Engineer: The target is a GntR family transcriptional regulator from Micromonosporaceae: MPKQQYQVLADELKSKIDSGEWPPGTKLPSRSQLCKEYGVSDTVVGKAMMILRATGLTETLEGVGVFVAEPQ

The starting binder is a nanobody: QVQLQESGGGLVQPGGSLRLSCAASGFTFSSRNMYWVRQAPEKGLEWVSTITRSSDSAYYKDSVKGRFTVSRDNAKNTLYLQMNSLKPEDAAQYYCATVPPDNRDAMYRGQGTQVTVSS

Folding the sequences together gives this model.
């Protein structure tokens, strides 16, 4: 089955975290920056970010930003 | 339960220094990213600094780089922010914060400590 756009994006962002391109404690690009960089809708970014959070790769400081979590 | 208590705020002249402390309990302090955030009157929360679990890495908002230093003492469960060369735009309520691993979408912070810079 074809991959959903949000799963493709989530896999790409996970790759950046796993490779250390985005180390623990760093702030991810904003949603609007991700939309522009990857040419996708805000809904696609939102779903991808939900996957990263649910799998423990990121943590959210409400009103502030999204950060790479420490490994568990 | 997570508890965070900030202290060390006060009134200082421009160019002055303050050292903020944050006492932490109710979680494994040594395993978590710790954050400093601030809020000026009628403004939203703003990220200031991050320090990783081993103090291997520290990150700063561009406008405070070279003036602020975050540190931690894992044996004392305490987070610090050394603020030098303070400017009027640094005046805010300062909070330490963390996101526990069992609730990754919840930011925990204390009541904050007020930093006032007179001009």
């Amino acid at each position: 089955m074809p991959k959903q756009q949000y799963q493709v994006l989530a896999d790409e962002l996970k790759s950046k975290i796993d490779s250390g391109e985005w180390p623990p404690g760093t702030k991810l690009p904003s949603r609007s920056q991700l939309c522009k960089e990857y040419g996708v809708s805000d809904t696609v970014v939102g779903k991808a970010m939900m996957i990263l959070r649910a799998t423990g790769l990121t943590e959210t400081l409400e009103g502030v930003g999204v950060f790479v979590a420490e490994p568990q | 339960q997570v508890q965070l208590q900030e202290s060390g705020g006060g009134l200082v002249q421009p160019g002055g220094s303050l050292r903020l402390s944050c006492a932490a309990s109710g979680f494994t302090f040594s395993s978590r990213n710790m954050y400093w955030v601030r809020q000026a009157p009628e403004k939203g929360l703003e990220w200031v600094s991050t320090i990783t679990r081993s103090s291997d890495s520290a990150y700063y908002k561009d406008s405070v780089k070279g003036r602020f230093t975050v540190s931690r003492d894992n044996a004392k469960n305490t987070l610090y922010l050394q603020m030098n060369s303070l400017k009027p735009e640094d005046a805010a309520q300062y909070y330490c914060a963390t996101v526990p691993p069992d609730n990754r979408d919840a930011m925990y912070r204390g009541q904050g400590t007020q930093v006032t810079v007179s001009s």

How does it sit?

Analyst: Computation, not measurement, supplies every structure here and every verdict on binding. Numbering runs sequentially along each chain, not by an antibody scheme. Binder Tyr35, Val37, Leu45, Trp47, Val99 and Met107 cover a hydrophobic patch of target Leu61, Val64 and Phe67. Binder Asn33 and Tyr35 hydrogen-bond to target Glu59, CDR2 reaches target Gly25 and Glu70, and CDR3's Arg104 pairs backbones with target Thr60.

Engineer: Assume Tyr59→Asp and Arg104→Tyr enter this template. Is binding predicted to drop?

Analyst: Yes, it's predicted to drop sharply. Asp59 gives up the ring's packing against target Gly25 and Thr26. Tyr104 rests against target Arg53 but loses the hydrogen bonds to that residue and Thr60.

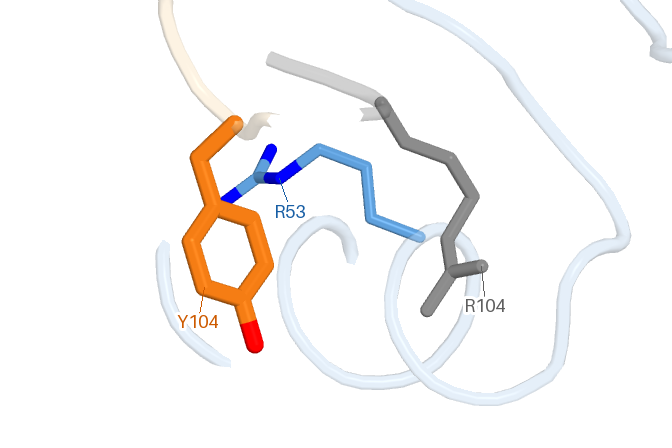
Arg104→Tyr beside target Arg53, with the old side chain gray, the new orange and the target blue. These views use one predicted model apiece and draw its polar contacts as dashes; the description keeps to bonds found in a majority of the models.

Engineer: What do Tyr35→Ser, Arg53→Gly, Tyr59→Trp and Val99→Tyr do to the complex?

Analyst: They're predicted to weaken it greatly. No reliable placement emerges, though the edits remove side chains that met target Leu61, Phe67 and Glu70.

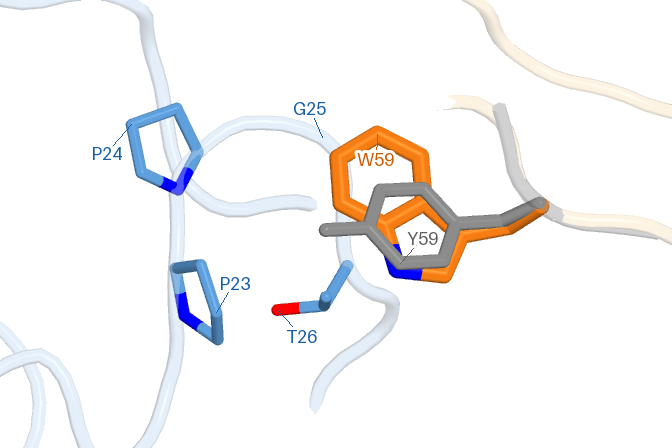
Tyr59→Trp, overlaid on the template's pose, near target Gly25 and Thr26.

Engineer: What is the expected outcome of Asn33→Arg, Val99→Ile, Asp105→Gly and Ala106→Thr?

Analyst: Probably diminished binding. Arg33 gains salt bridges to target Glu59 and Glu70, but binder Arg104 loses its backbone bond to target Thr60, which may matter more.

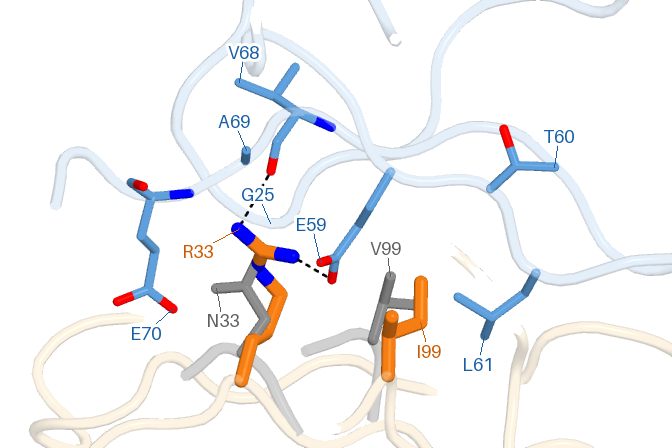
Asn33→Arg and Val99→Ile with target Glu59, Leu61 and Glu70.

Engineer: Assume Asn33→Lys and Val99→Ile. Is binding predicted to drop?

Analyst: Yes, predicted to drop steeply. Lys33 trades a hydrogen bond to target Glu59 for a salt bridge, and Ile99 keeps valine's partners. The contacts don't explain so large a fall.

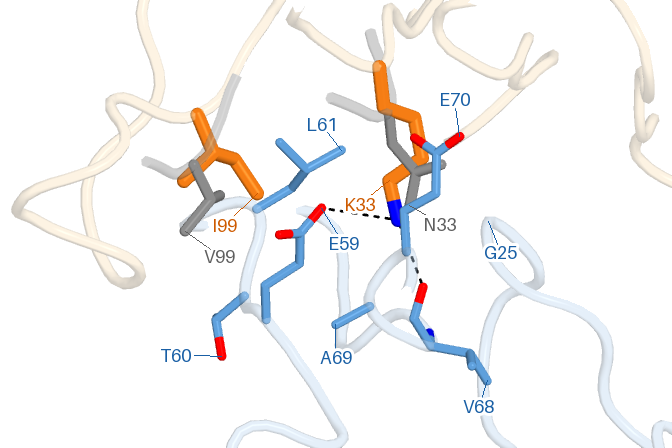
Asn33→Lys and Val99→Ile with target Gly25, Glu59 and Leu61.

Engineer: What do Tyr35→Pro and Thr50→Ile do to the complex?

Analyst: They weaken it greatly in the prediction, leaving its arrangement uncertain. Both old side chains offered hydrogen bonds, to target Glu59 and Gly25 respectively, and proline may distort the binder's strand.

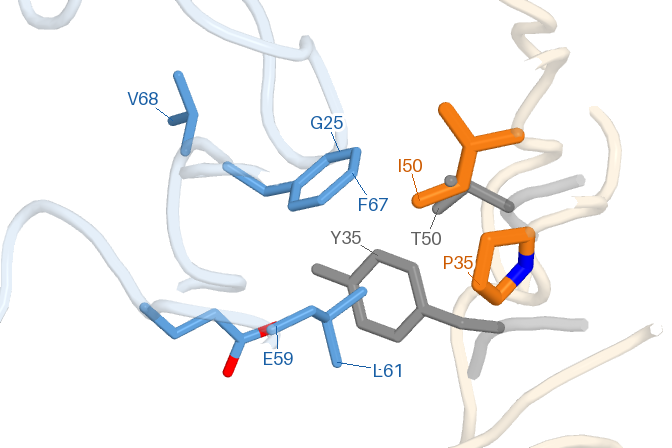
Tyr35→Pro and Thr50→Ile with target Gly25, Glu59 and Phe67.

Engineer: What is expected of Tyr35→Met and Arg104→Ser?

Analyst: Probably much diminished binding, with no dependable structure. Flexible methionine may replace the ring poorly against target Leu61 and Phe67, and serine lacks arginine's reach.

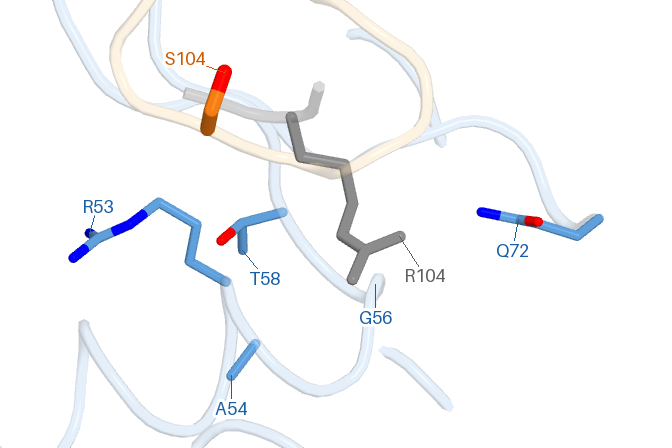
Arg104→Ser, overlaid on the template's pose, near target Arg53 and Gly56.

Engineer: Assume Tyr59→Met and Val99→Tyr. Is binding predicted to drop?

Analyst: Yes, predicted to drop heavily, and the binder's position is unresolved. Tyrosine may be too bulky where valine fits against target Glu59 and Leu61.

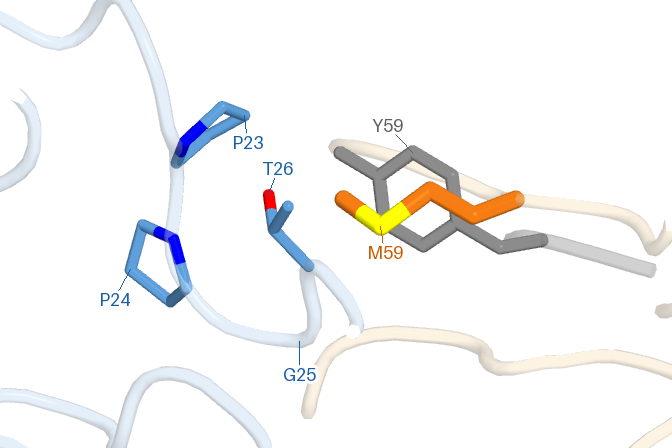
Tyr59→Met beside target Pro23 through Thr26.

Engineer: What do Arg53→Trp and Ala106→Gly do to the complex?

Analyst: They're predicted to strengthen it, so this becomes the template. Trp53 gives up a salt bridge to target Glu70 but still packs and hydrogen-bonds there. Where alanine made no lasting contact, Gly106 bonds to the backbones of target Thr60 and Glu62, perhaps because glycine lets the loop lie closer.

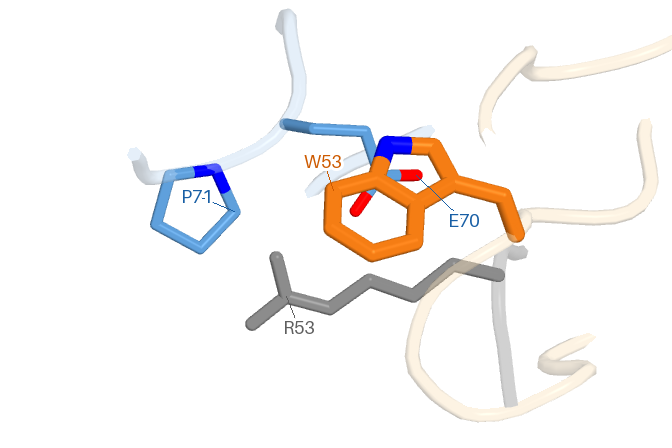
Arg53→Trp beside target Glu70 and Pro71.

Engineer: What is the expected outcome of Asp105→Asn and Gly106→Leu?

Analyst: Probably unchanged binding, so the template stays. Leu106 loses glycine's backbone bonds, and residue 105 shifts from target Thr60 to target Arg53. A new salt bridge from binder Arg32 to target Glu59 may compensate.

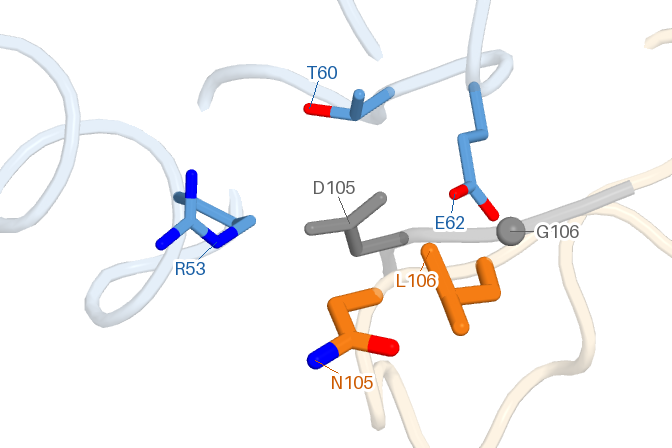
Asp105→Asn and Gly106→Leu with target Arg53, Thr60 and Glu62.

Engineer: Assume Tyr35→Phe and Tyr59→Ile. Is binding predicted to drop?

Analyst: No, it's predicted to rise, and both edits join the template. Phe35 still covers target Leu61 and Phe67, while binder Asn33 replaces the lost hydroxyl's bond to target Glu59. Ile59 keeps target Gly25 but releases Thr26. The ring at 35 seems to matter more than its hydroxyl.

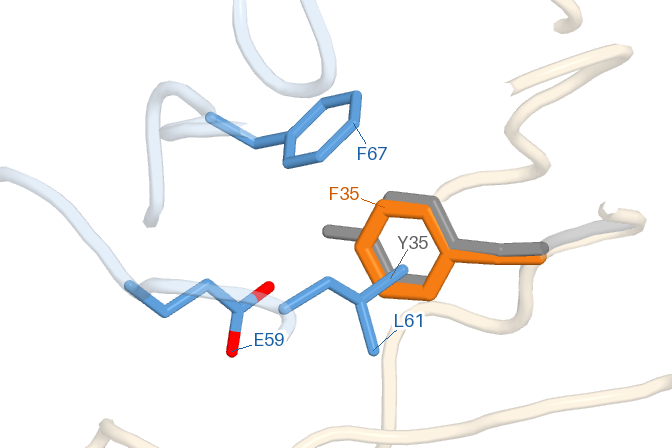
Tyr35→Phe with target Glu59, Leu61 and Phe67.

Engineer: What do Phe35→Tyr and Val99→Ile do to the complex?

Analyst: They're predicted to weaken it greatly. Tyr35 regains its bond to target Glu59 and Ile99 touches the same residues as valine, so the contacts offer no explanation. Crowding is possible, since both side chains grow beside target Leu61.

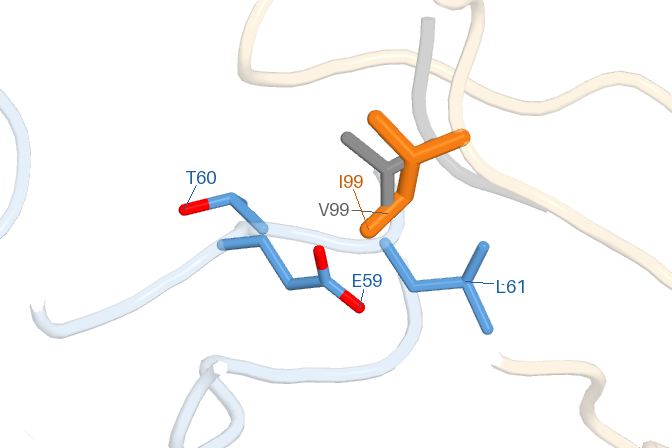
Val99→Ile against target Glu59, Thr60 and Leu61.

Engineer: What is expected of Thr52→Phe, Trp53→His, Ile59→Thr and Val99→Asn?

Analyst: Probably much diminished binding. Asn99 swaps packing along target Glu59 to Leu61 for hydrogen bonds, which may not repay the cost of burying a polar group. Phe52 reaches target Gly25, while binder Thr50 loses its hold there.

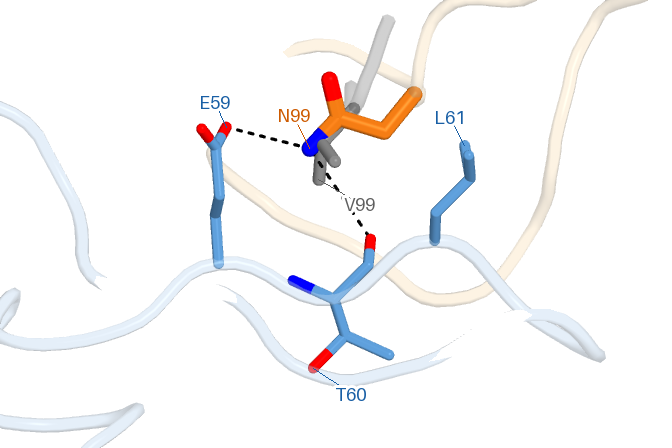
Val99→Asn against target Glu59, Thr60 and Leu61.

Engineer: Assume Thr50→His and Thr98→Trp. Is binding predicted to drop?

Analyst: Yes, predicted to drop sharply, without a trustworthy structure. Histidine may not fit where Thr50 bonded to target Gly25, and tryptophan adds bulk where Thr98 only grazed target Leu61.

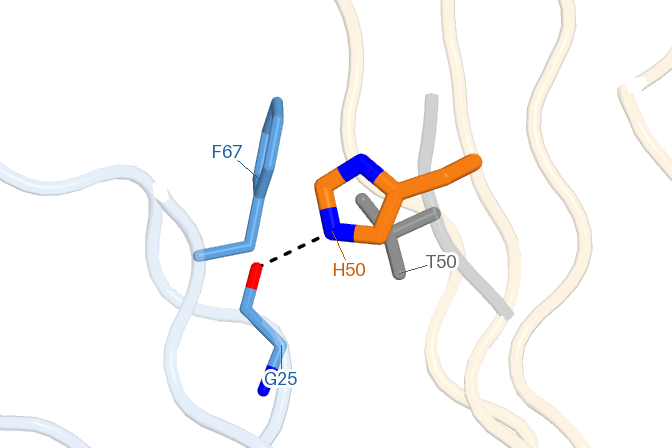
Thr50→His near target Gly25 and Phe67.

Engineer: What do Val99→Ile and Met107→Phe do to the complex?

Analyst: They're predicted to weaken it. Phe107 extends from target Leu61 to Val64, but target Thr60 loses both its packing with binder residue 99 and its backbone bond to binder Arg104, suggesting that CDR3 shifts.

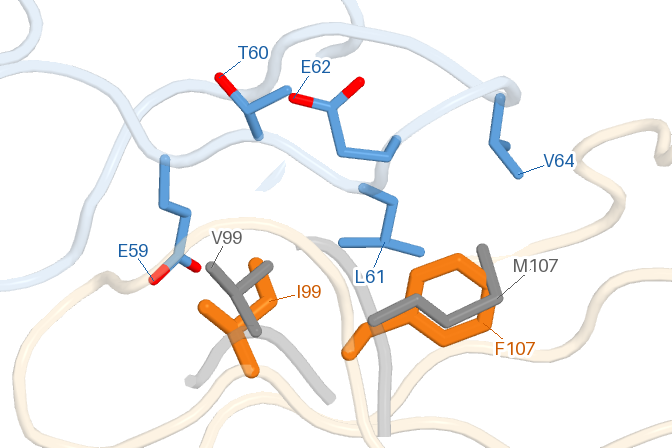
Val99→Ile and Met107→Phe with target Thr60, Leu61 and Val64.

Engineer: What is expected of Thr50→Ile, Ser54→Thr, Ala97→Pro and Val99→Leu?

Analyst: Probably far weaker binding, and the docking is uncertain. Ala97 and Val99 both lay against target Leu61, where proline and leucine may fit badly, but this trial can't apportion blame.

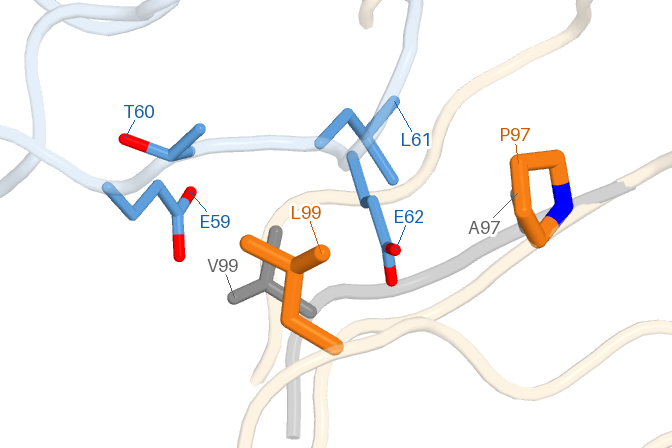
Val99→Leu and Ala97→Pro, overlaid on the template's pose, near target Glu59 through Glu62.

Engineer: Assume Asn33→Thr and Phe35→Tyr. Is binding predicted to drop?

Analyst: No, predicted to stay level, and the template stands. Thr33 drops the hydrogen bond to target Glu59 as Tyr35 supplies one. Tyrosine being tolerated here casts suspicion on Ile99 in their earlier pairing.

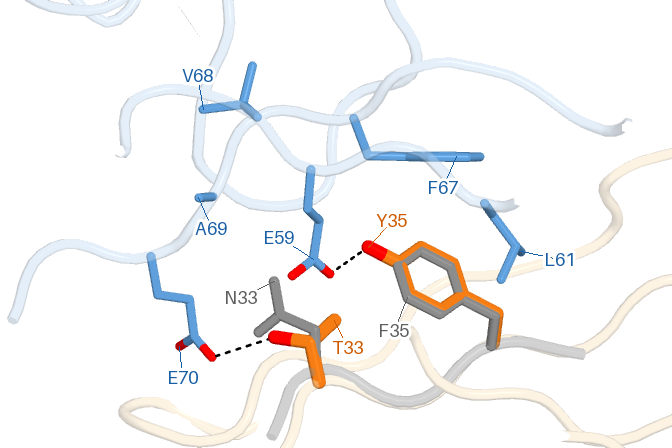
Phe35→Tyr and Asn33→Thr with target Glu59, Phe67 and Glu70.

Engineer: What do Asn33→Thr, Asp105→Gly, Gly106→Thr and Met107→Phe do to the complex?

Analyst: Nothing notable is predicted, so none is kept. Thr106 forfeits the backbone bonds to target Thr60 and Glu62. Phe107's added contact with target Val64 and new bonds from binder Trp53 to target Glu70 may offset that.

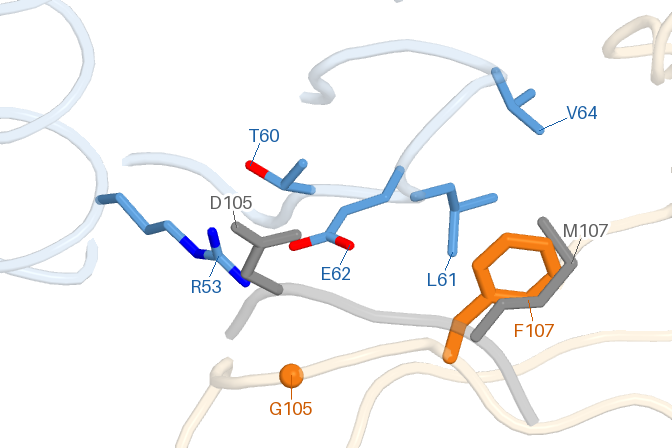
Met107→Phe and Asp105→Gly with target Arg53, Leu61 and Val64.

Engineer: What is expected of Asn33→Thr, Trp53→Arg, Ile59→Tyr and Asp105→Arg?

Analyst: Probably improved binding, making this the template. Arg105 adds a salt bridge to target Glu62 that aspartate couldn't form, despite lying near the target's positive Arg53. Thr33 bonds to target Glu70 instead of Glu59, and the restored binder Arg53 and Tyr59 bond to the backbones of target Pro71 and Pro24. Any of these may contribute.

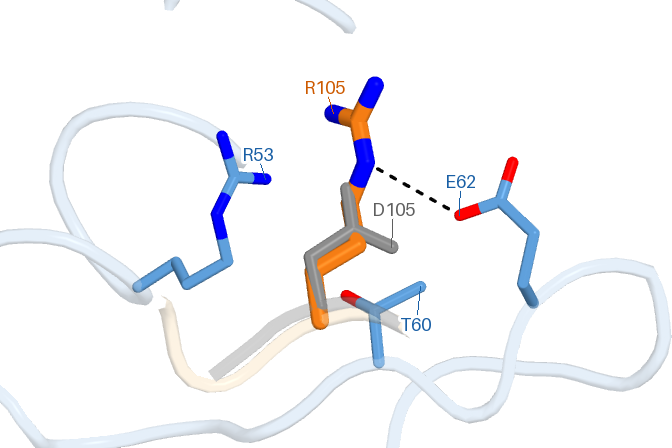
Asp105→Arg with target Arg53, Thr60 and Glu62.

Engineer: Assume Thr52→Lys and Gly106→Arg. Is binding predicted to drop?

Analyst: Yes, predicted to drop steeply. Lys52 adds contact with target Pro24 but forms no salt bridge with target Glu70. Arg106 loses glycine's backbone bonds. That loss is tolerated in other trials, so a third consecutive arginine, or the lysine, may be responsible.

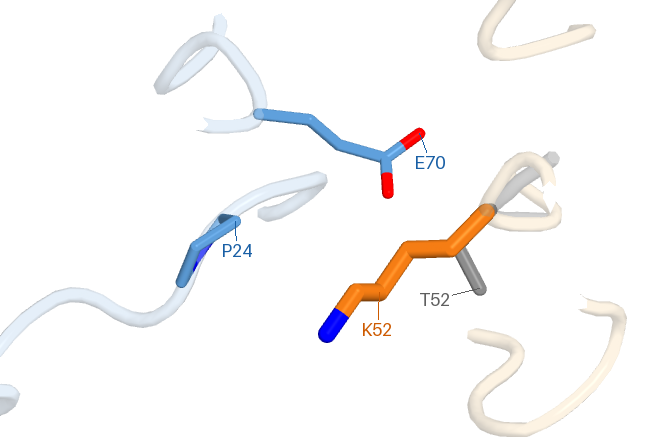
Thr52→Lys near target Pro24 and Glu70.

Engineer: Which design comes out best?

Analyst: The one carrying Asn33→Thr, Tyr35→Phe, Asp105→Arg and Ala106→Gly, predicted to bind far better than the start: QVQLQESGGGLVQPGGSLRLSCAASGFTFSSRTMFWVRQAPEKGLEWVSTITRSSDSAYYKDSVKGRFTVSRDNAKNTLYLQMNSLKPEDAAQYYCATVPPDNRRGMYRGQGTQVTVSS

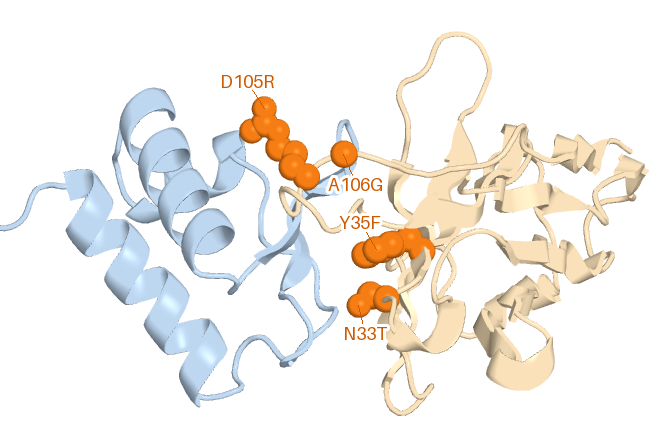
The final complex, target pale blue and binder pale orange, with side chains that differ from the start as orange spheres.

Engineer: What does this target want from a binder?

Analyst: The predictions favor hydrophobic cover for target Leu61, Val64 and Phe67: an aromatic ring at binder position 35 and compact valine at 99, supported by Val37, Leu45, Trp47 and Met107. They also favor CDR3 pairing with the target's backbone at Thr60 and Glu62 through binder Arg104 and Gly106, though the glycine is sometimes replaceable, with Arg105 meeting target Glu62's charge. At the edges, binder Thr50 and Tyr59 suit the target's Gly25 loop, while binder Thr33 and Arg53 offer hydrogen bonds around target Glu70.

They disfavor larger or polar residues at binder position 99, loss of the ring at 35, bulk at 50, long positive side chains at 33 and replacement of Arg104. Every trial combines edits, so each of these preferences is an inference.